The antibody covers a patch of its target built from two acidic and aromatic loops, a short helix and the edges of several strands. The target is a ThuA-like domain-containing protein from Prolixibacteraceae, and the binder is an antibody Fv, a heavy and a light variable domain. Every structure and every binding outcome described here is computed; none has been measured.

Target sequence: MVVTGGHDFDRQAFAGLFDSLEQIVWEELVQPKANQLMLETGFEQYDVLAFYDMFQEISNDEQAAFLKLLEQGKPMLFLHHALVSYQEWDEFQNIVGGRYYDQERYKNTPENGFSTYLHDTNIPVRLLAPEHPVTSGLKDFTLFDEVYGNTWVSPDVTPLLGTNHRESSPIIGWEHTYGASKVIYLQPGHGKSSYENPNYRRLLQNALLYLSK

Starting antibody: VH: DVQLQESGPSLVKPSQTLSLTCSVTGDKISRNAWSWIRKFPGNRLEYMGYVAFLDETDYNPSLKSRISITRDTSKNQYYLDLNSVTTEDTATYYCANSEFDYWGQGTLVTVSA VL: DIVLTQSPATLSVTPGNSVSLSCRASQSVSKYLHWYQQKSHESPRLLIKAATERESGIPSRFSGSGSGTDFTLSINSVETEDFGMYFCQQSFSLNKTFGGGTKLEIK

Backbone model:
């Protein structure tokens, strides 16, 4: 299940990305309906929930339902701007293992300042965990994408991807466990240049297969 | 009750820059994505582009070399700049949210010598 | 660009009769096709989103159907307030496009 909403993107190229993935079958669910359905189902027919939504609101009941999925072990993948979701939900940073502090929506002034972004830049992606199944068959590569700077990354995550890009936080992909669930975040995935990149496609396929096991 | 209002000149000379402002009330522009659409004589609608969260922009490829869409969240306004206009840019210009369920009233801009 | 072709260009109808307006896409847009009404001197008004979902406040005589490349807007028992222009629009690609419109006029 791929959850979208709150941001425009090239759905045709995005579908091409997911359709290219071996052993993966997918469908899209557009917010706010995904959060509403969490109240009714545990999404048992789906092996992985992949989030590509942005700036969602979430009620207290929907928060409890979201946490129940994680307690029951539903694997989750958060892609790119999904890090920016739920700015008013404190627990979300612990679910994802990171936080983007949006100047307009974040409720407090973060100690080290608000997060930054830079569109349309070449990102040297480094494999921080070359023996990990998610990075299998990959070497360091360059991606034309968006970077986030001054994000928070939990000290408890296992770093997977990094970068020396001057405008980026140094860790741009990780995994950790929340409740009974495996959780992965991948910062890349802004647009068509990533959706069509063979290294990004391999990375995404590896992540989904890893989470589905 | 979200409301959008276009403002700017109604007449622009060829080769100049067409500049329009959209003022938004009833919502914060930081909470949505915002677009410009134009309607030519003869009822043809053209999507021009958007500005969104984190100042992300995307533009119609036919306009990409001469269009800029920006925002000022402190004024709750977003803007269209279209450079190097010709008489073919004569149209009614609308601002709208990204889902096109809220539209401004539209402003006719005539490009004429 | 995904081209949307609307037919007919003009549709003359007597109030009380039902009509169907067609929108055909040059390639699949899945369910991401939307319908708008524009009356003279007014801004476009969203009627139907995602091919079939009627917007709040839109009369039940309006309905949408289709997916992929072929879409239909149906108006049961046309009322005098319904005359005007109707546009389809796709959001499947990032570069959104509109159809050429159908003019609904009194016969």
């Amino acid at each position: 299940m791929v959850v979208t909403g709150g941001h425009d993107f090239d759905r045709q190229a995005f579908a091409g990305l997911f359709d290219s993935l071996e052993q993966i079958v997918w469908e899209e669910l557009v917010q706010p309906k995904a959060n509403q359905l969490m109240l009714e189902t545990g999404f048992e027919q789906y092996d992985v929930l992949a989030f590509y939504d942005m700036f969602q609101e979430i009620s207290n009941d929907e928060q409890a339902a979201f946490l129940k999925l994680l307690e029951q072990g539903k694997p989750m993948l958060f892609l790119h701007h999904a890090l920016v979701s739920y700015q008013e939900w404190d627990e979300f940073q612990n679910i994802v293992g990171g936080r983007y502090y949006d100047q307009e929506r974040y409720k407090n002034t973060p100690e080290n300042g608000f997060s930054t972004y830079l569109h349309d830049t070449n990102i040297p992606v480094r494999l921080l965990a070359p023996e990990h199944p998610v990075t299998s068959g990959l070497k360091d590569f360059t991606l034309f994408d968006e970077v986030y700077g001054n994000t928070w990354v939990s000290p408890d995550v296992t770093p997977l991807l990094g970068t020396n890009h001057r405008e980026s936080s140094p860790i741009i992909g990780w995994e950790h466990t929340y409740g009974a669930s495996k959780v992965i975040y991948l910062q890349p995935g802004h647009g068509k240049s990533s959706y069509e990149n063979p290294n990004y496609r391999r990375l995404l396929q590896n992540a989904l297969l890893y989470l589905s096991k | 009750d979200v409301q959008l209002q276009e403002s700017g000149p109604s007449l622009v000379k060829p080769s100049q820059t067409l500049s329009l402002t959209c003022s938004v009330t009833g919502d914060k522009i930081s909470r949505n994505a915002w677009s410009w659409i134009r309607k030519f004589p003869g009822n043809r609608l053209e999507y021009m582009g958007y500005v969104a969260f984190l100042d992300e922009t995307d533009y119609n490829p036919s306009l990409k070399s001469r269009i800029s869409i920006t925002r000022d969240t402190s004024k709750n306004q977003y803007y269209l700049d279209l450079n190097s206009v010709t008489t073919e840019d004569t149209a009614t210009y609308y601002c709208a949210n990204s889902e096109f369920d809220y539209w401004g009233q539209g402003t006719l801009v005539t490009v004429s010598a | 660009d995904i081209v949307l072709t609307q037919s007919p260009a003009t549709l003359s109808v007597t109030p009380g009769n039902s009509v169907s307006l067609s929108c055909r896409a040059s390639q699949s847009v899945s369910k991401y096709l939307h319908w708008y009404q524009q009356k003279s001197h007014e801004s476009p008004r969203l009627l139907i989103k995602a091919a079939t979902e009627r917007e709040s406040g839109i009369p039940s005589r309006f309905s949408g159907s289709g997916s992929g490349t072929d879409f239909t807007l149906s108006i049961n028992s046309v009322e005098t307030e319904d005359f005007g222009m109707y546009f389809c629009q796709q959001s499947f690609s990032l570069n959104k496009t509109f159809g050429g419109g159908t003019k609904l006029e009194i016969k």

Numbering runs sequentially along each chain as shown, not by an antibody scheme. H: and L: mark the binder's heavy and light chains; residues without a prefix belong to the target.

In the starting model, the light chain sits over D8–D10, R11, Q12 and E28. The heavy chain reaches H7, M54, F55, Y100, E104, R105, Y117, H119 and H190. Each trial changes the parent sequence, meaning the best design so far.

## Trial 1: positions H:30, L:92, L:94, L:96

Problem: H:S30→H in CDR-H1 is combined with L:F92→I, L:L94→N and L:K96→T in CDR-L3. How does the set fare against the starting antibody?

Solution: It brings a large predicted loss, so the parent sequence stays. In the parent, H:S30 hydrogen-bonds to E104, L:F92 pairs backbone to backbone with R11 and Q12 while packing on both, L:L94 packs on D8, F9 and D10, and L:K96 forms a salt bridge with D8. The model finds no trustworthy pose for the variant, so its new contacts cannot be read. Losing the positive charge opposite D8 may contribute, but four mutations share the blame.

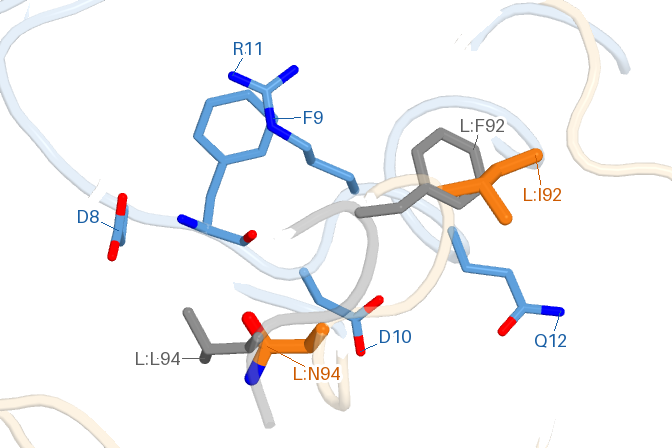
Close-up of L:F92→I and L:L94→N, with the old side chains gray, the new ones orange and target residues D8, F9, D10, R11 and Q12 blue. Throughout, dashed lines are the polar contacts of just the one model drawn; the text goes by what most predictions agree on, which may be fewer bonds.

## Trial 2: position L:92

Problem: L:F92→L, in CDR-L3, is made alone. Can an aliphatic side chain replace the aromatic one?

Solution: The mutant underperforms in silico by a wide margin, and the parent sequence is kept. L:F92 packs on R11 and Q12 and shares backbone hydrogen bonds with them; with leucine, no reliable pose emerges. Because this mutation stands alone, the loss belongs to it. Leucine's lack of an aromatic ring is the likely reason.

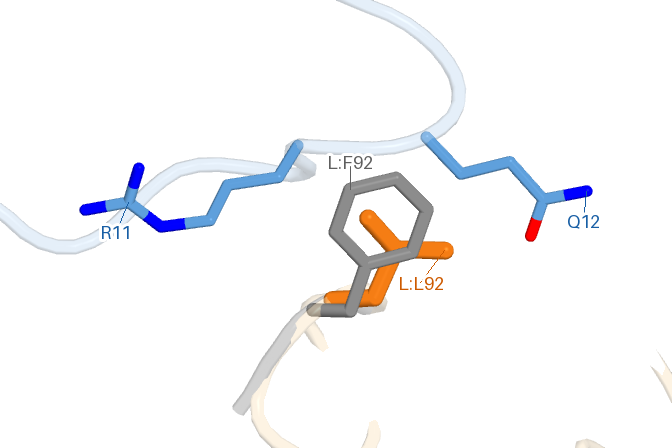
Close-up of L:F92→L beside target residues R11 and Q12.

## Trial 3: positions H:30 and L:94

Problem: H:S30→V in CDR-H1 is paired with L:L94→I in CDR-L3. Do two modest changes of shape and polarity matter?

Solution: Predicted binding is reduced, and the parent sequence does not change. H:V30 still packs on E104 but no longer hydrogen-bonds to it, presumably because valine's side chain has no polar group. L:I94 keeps its packing on F9 and D10 but drops D8. Heavy-chain contacts with R105, Y100 and H119 also disappear. The pair cannot be separated.

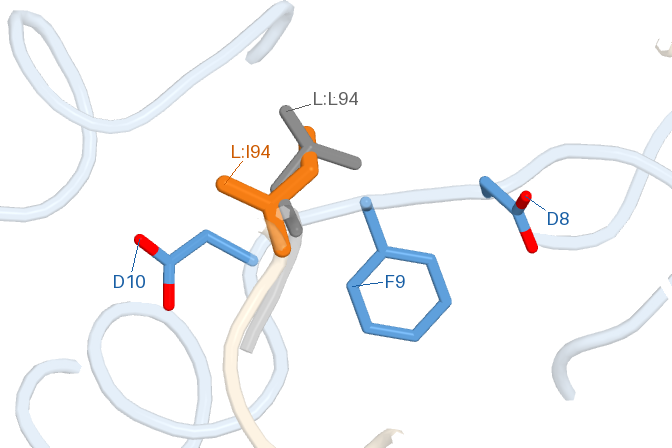
Close-up of L:L94→I beside target residues D8, F9 and D10.

## Trial 4: position H:56

Problem: H:E56→D, in CDR-H2, shortens an acidic side chain. Does the length matter?

Solution: Predicted binding is essentially unchanged, so the mutation is not carried forward. H:E56 hydrogen-bonds to H7 and packs on H7, H119 and H190. H:D56 hydrogen-bonds to both H7 and H190 and packs only on H119. The retained negative charge probably explains why the exchange is tolerated.

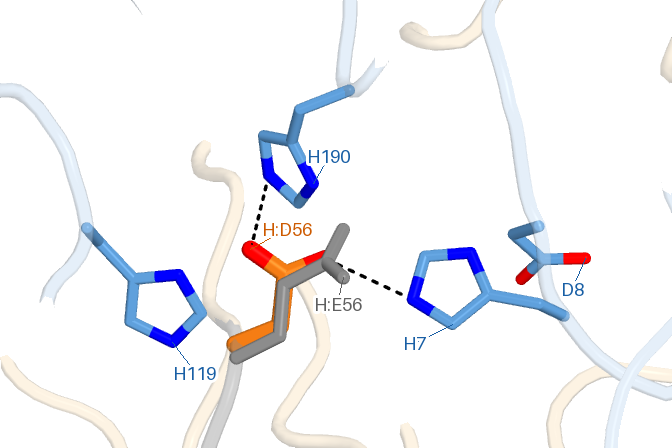
Close-up of H:E56→D beside target residues H7, D8, H119 and H190.

## Trial 5: positions H:30, H:53, H:98, L:32

Problem: Four mutations arrive together: H:S30→T in CDR-H1, H:F53→Y in CDR-H2, H:S98→R in CDR-H3 and L:Y32→W in CDR-L1. What is their joint effect?

Solution: The set is predicted to improve binding and becomes the new parent sequence. H:S98 has little contact with D8, whereas H:R98 forms a salt bridge with it and hydrogen-bonds to the backbone of G6. L:Y32 packs on R11 and hydrogen-bonds to E28; L:W32 gives up that bond but packs on R11, E28 and V30. H:T30 exchanges the E104 hydrogen bond for a backbone one to R105, and H:Y53 packs on M54 and F55 as phenylalanine did. Arginine's positive charge beside D8 is a plausible contributor, though no single mutation can take the credit.

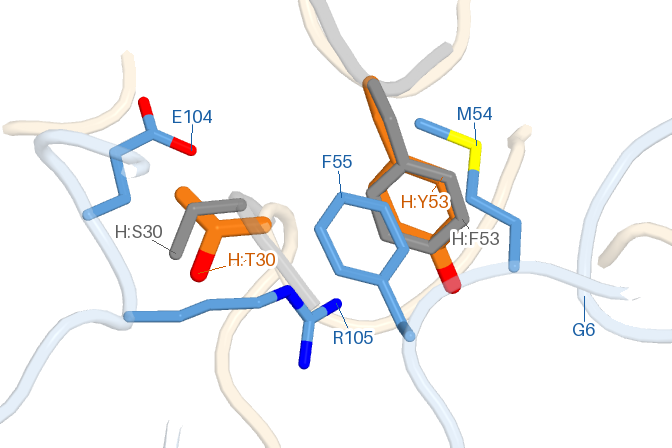
Close-up of H:F53→Y and H:S30→T beside target residues G6, M54, F55, E104 and R105.

## Trial 6: positions L:27 and L:94

Problem: L:Q27→T in CDR-L1 joins L:L94→D in CDR-L3. Does the light chain accept a smaller polar residue and a new acid?

Solution: A predicted loss follows, and the parent sequence stands. L:Q27 hydrogen-bonds to Q12, while L:T27 scarcely meets it. L:L94 packs on D8, F9 and D10; L:D94 contacts only D10, gaining hydrogen bonds there but placing one negative charge near another. That repulsion may outweigh the new bonds, though the loss of L:Q27 is mixed in.

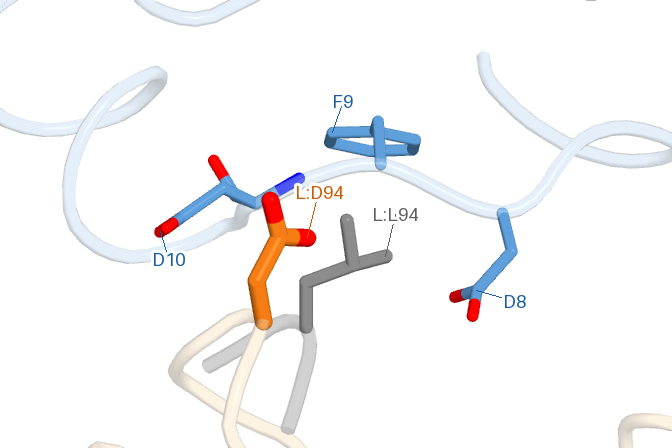
Close-up of L:L94→D beside target residues D8, F9 and D10.

## Trial 7: positions H:50, H:98, L:27, L:32

Problem: H:Y50→H in CDR-H2, H:R98→Y in CDR-H3, and L:Q27→H and L:W32→Y in CDR-L1 are tested together. Where does the sum land?

Solution: It lands level with the parent sequence, which is retained. H:H50 packs on D8 as tyrosine did. H:Y98 also packs on D8 but loses arginine's salt bridge and its bond to G6. L:H27 no longer holds Q12, and L:Y32 trades packing on E28 and V30 for a hydrogen bond to E28. H:E56 gains a hydrogen bond to H190. The contacts do not show why so many losses cost nothing overall.

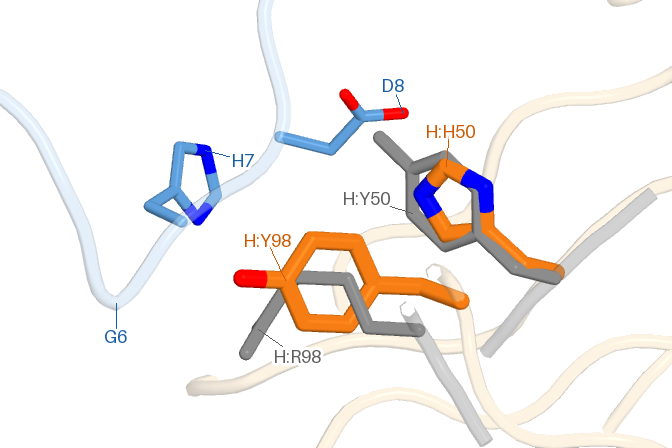
Close-up of H:R98→Y and H:Y50→H beside target residues G6, H7 and D8.

## Trial 8: positions H:53, H:55, H:98, L:92

Problem: H:Y53→H and H:D55→R in CDR-H2, H:R98→K in CDR-H3 and L:F92→I in CDR-L3 form one set. Does it help?

Solution: The set underperforms in silico, leaving the parent sequence in place. H:H53 still packs on M54 and F55 and adds a hydrogen bond to D102. Position H:55 makes only slight contact before and after. H:K98 packs on H7 and D8 without arginine's salt bridge or its bond to G6. L:I92 keeps the backbone pairing with R11 and Q12 but no longer packs on A15. Loss of the ring at L:92 may again be costly, but this set cannot isolate it.

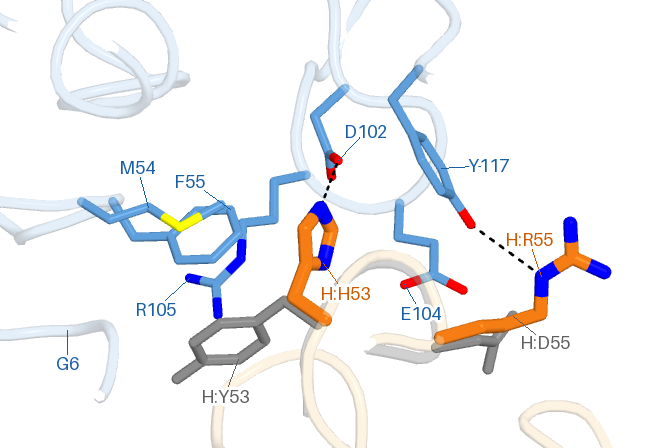
Close-up of H:Y53→H and H:D55→R beside target residues G6, M54, F55, D102, E104, R105 and Y117.

## Trial 9: position H:54

Problem: H:L54→F, near the tip of CDR-H2, is made alone. Does a larger aromatic side chain suit this spot?

Solution: The mutant outperforms its parent in silico and replaces it. H:L54 packs on Y117 and makes a backbone hydrogen bond to it. H:F54 packs on M54, Y100 and Y117, and its backbone bond goes to H119 instead. A salt bridge between H:R31 and E57 is lost, yet the balance is favorable. The larger aromatic ring probably suits this mostly nonpolar, aromatic pocket better.

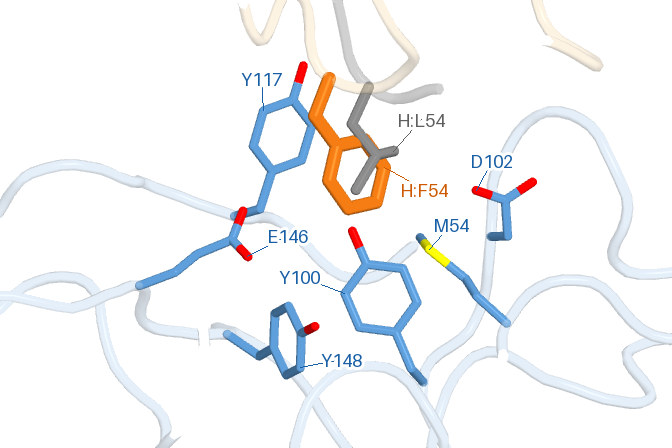
Close-up of H:L54→F beside target residues M54, Y100, D102, Y117, E146 and Y148.

## Trial 10: positions H:56 and L:92

Problem: H:E56→R in CDR-H2 is combined with L:F92→K in CDR-L3. Can positive charges work at both places?

Solution: This pair gives a large predicted loss, and the parent sequence remains. H:E56 has only light contact with H7, H119 and H190, while L:F92 packs on R11, Q12 and A15 and pairs with the first two through its backbone. No dependable pose is found for the variant. Lysine at L:92 would set a positive charge near R11, a likely penalty, but the share due to H:R56 is unknown.

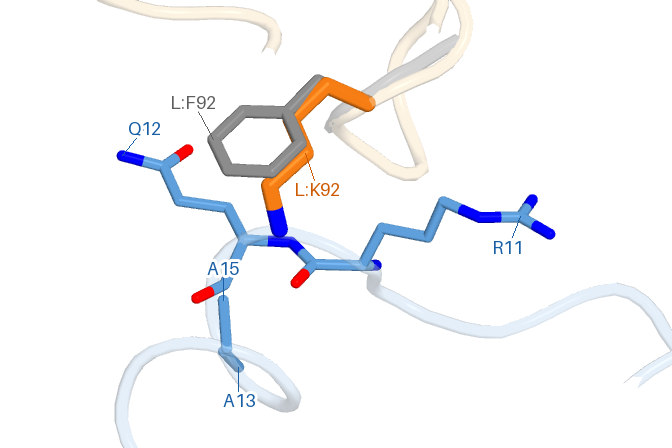
Close-up of L:F92→K, laid onto the earlier design's pose, beside target residues R11, Q12, A13 and A15.

## Trial 11: position H:56

Problem: H:E56→L, in CDR-H2, is made alone. Can greasy packing stand in for an acid?

Solution: Predicted binding is reduced, so glutamate stays in the parent sequence. H:E56 only grazes H7, H119 and H190, and H:L56 actually packs more firmly on H119 and H190. More contact is therefore not enough here. The likely cost is the loss of a negative charge beside polar histidines.

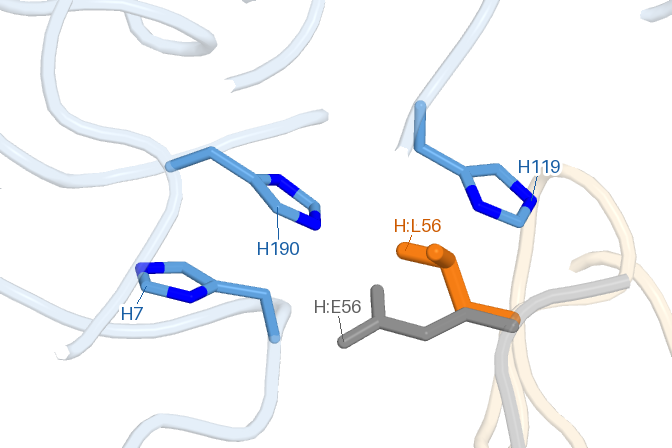
Close-up of H:E56→L beside target residues H7, H119 and H190.

## Trial 12: positions H:53 and L:93

Problem: H:Y53→P in CDR-H2 is paired with L:S93→T in CDR-L3. What happens when one side chain shrinks and the other grows?

Solution: There is a predicted gain, and the pair enters the parent sequence. H:P53 packs on F55 alone, where tyrosine also touched M54. L:T93 packs on Q12, which serine hardly reached, plausibly thanks to its extra methyl group. Nearby, H:T30 gains a hydrogen bond to E104, H:F54 packs on V84, and H:D55 hydrogen-bonds to Y117. Which mutation matters more is unresolved.

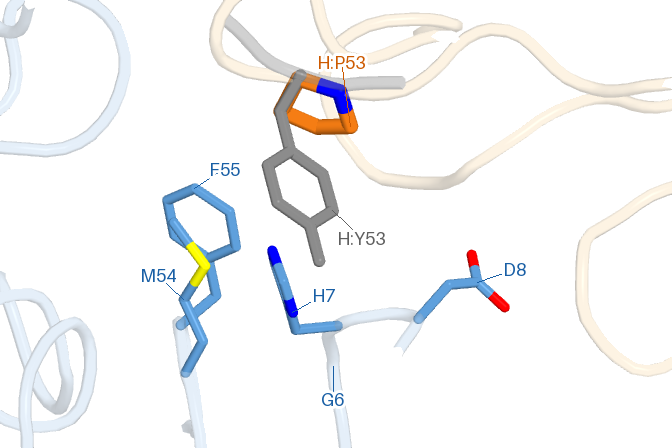
Close-up of H:Y53→P beside target residues G6, H7, D8, M54 and F55.

## Trial 13: positions H:30, H:55, H:56, L:93

Problem: H:T30→A in CDR-H1, H:D55→Q and H:E56→N in CDR-H2 and L:T93→S in CDR-L3 are made together. Does the interface tolerate the trimming?

Solution: No: the predicted loss is large, and the parent sequence is unchanged. H:T30 holds E104, H:D55 holds Y117 and H119, H:E56 hydrogen-bonds to H190 despite lying near E146, and L:T93 packs on Q12. In the variant the antibody shifts on the target and all four positions lose steady contact, as does the salt bridge from H:R98 to D8. Replacing two acids with neutral side chains may weaken the hold, but the set does not single out a cause.

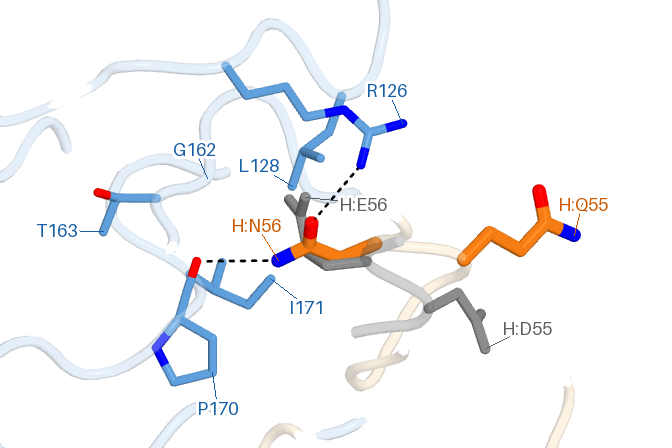
Close-up of H:E56→N and H:D55→Q, with the old binder laid onto the new pose, beside target residues R126, L128, G162, T163, P170 and I171.

## Trial 14: positions H:30, H:50, H:53, L:32

Problem: H:T30→H in CDR-H1, H:Y50→F and H:P53→D in CDR-H2, and L:W32→L in CDR-L1 are combined. Do the new contacts pay?

Solution: They do not; the set is predicted to impair binding severely, and the parent sequence stands. H:H30 packs on E104 and R105 but loses the hydrogen bond to E104. H:F50 still packs on D8. H:D53 gains a salt bridge with R105 while lying near the like-charged E104. L:W32 packs on R11, E28 and V30, whereas L:L32 keeps only R11. Leucine's smaller, ringless side chain may explain part of the loss, but the four mutations are not separable.

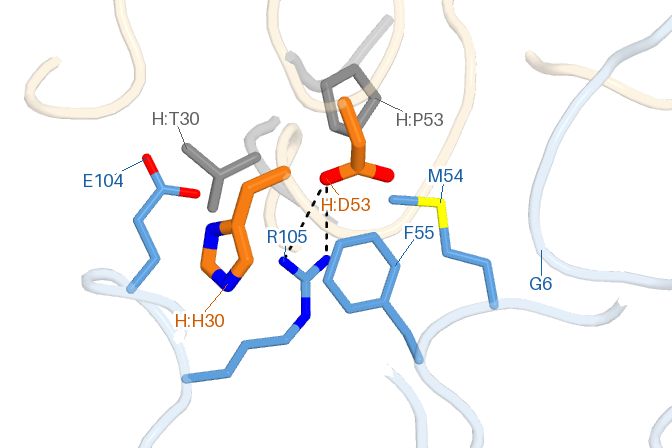
Close-up of H:T30→H and H:P53→D beside target residues G6, M54, F55, E104 and R105.

## The best design and its lessons

The best design is the parent sequence left standing after Trial 14. It differs from the start by H:S30→T, H:F53→P, H:L54→F, H:S98→R, L:Y32→W and L:S93→T, and its predicted gain over the start is large.

Best antibody: VH: DVQLQESGPSLVKPSQTLSLTCSVTGDKITRNAWSWIRKFPGNRLEYMGYVAPFDETDYNPSLKSRISITRDTSKNQYYLDLNSVTTEDTATYYCANREFDYWGQGTLVTVSA VL: DIVLTQSPATLSVTPGNSVSLSCRASQSVSKWLHWYQQKSHESPRLLIKAATERESGIPSRFSGSGSGTDFTLSINSVETEDFGMYFCQQSFTLNKTFGGGTKLEIK

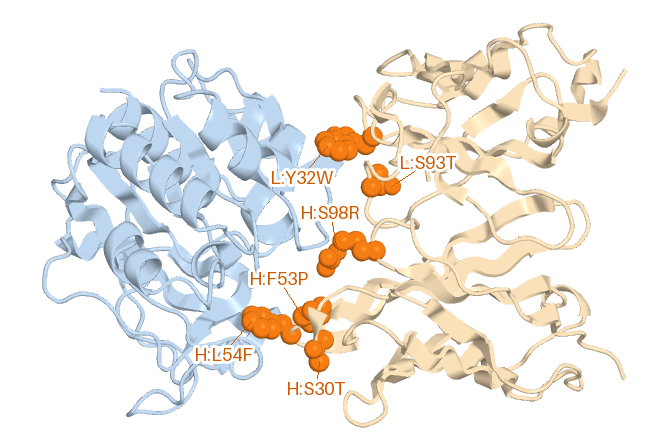
The whole final complex, with the target pale blue, the binder pale orange and the side chains that differ from the start shown as orange spheres.

The predictions favor an aromatic anchor at each end of the interface. L:92 wants phenylalanine over R11 and Q12: leucine alone is costly, and isoleucine and lysine appear only in losing sets. H:54 favors phenylalanine over leucine against M54, Y100 and Y117. At H:56, beside H119 and H190, an acid is the safe choice: aspartate matches glutamate, while leucine does worse despite packing well.

Other lessons are less certain because mutations came together. Threonine at H:30 suits E104, and aspartate at H:55 suits Y117; the alternatives tried from the best design fell in losing sets. Leucine at L:94 looks preferable to isoleucine, asparagine or aspartate near D8–D10. At L:32, tryptophan and tyrosine both appear workable, but leucine is doubtful. Arginine at H:98 and lysine at L:96 offer positive charge to D8, though a set with tyrosine at H:98 held level, so that salt bridge is not proven essential. H:53 accepts phenylalanine, tyrosine or proline.

What to avoid, on these predictions, is losing the ring at L:92, removing the acid at H:56, adding negative charge near D10, and judging a mutation by its contact area alone.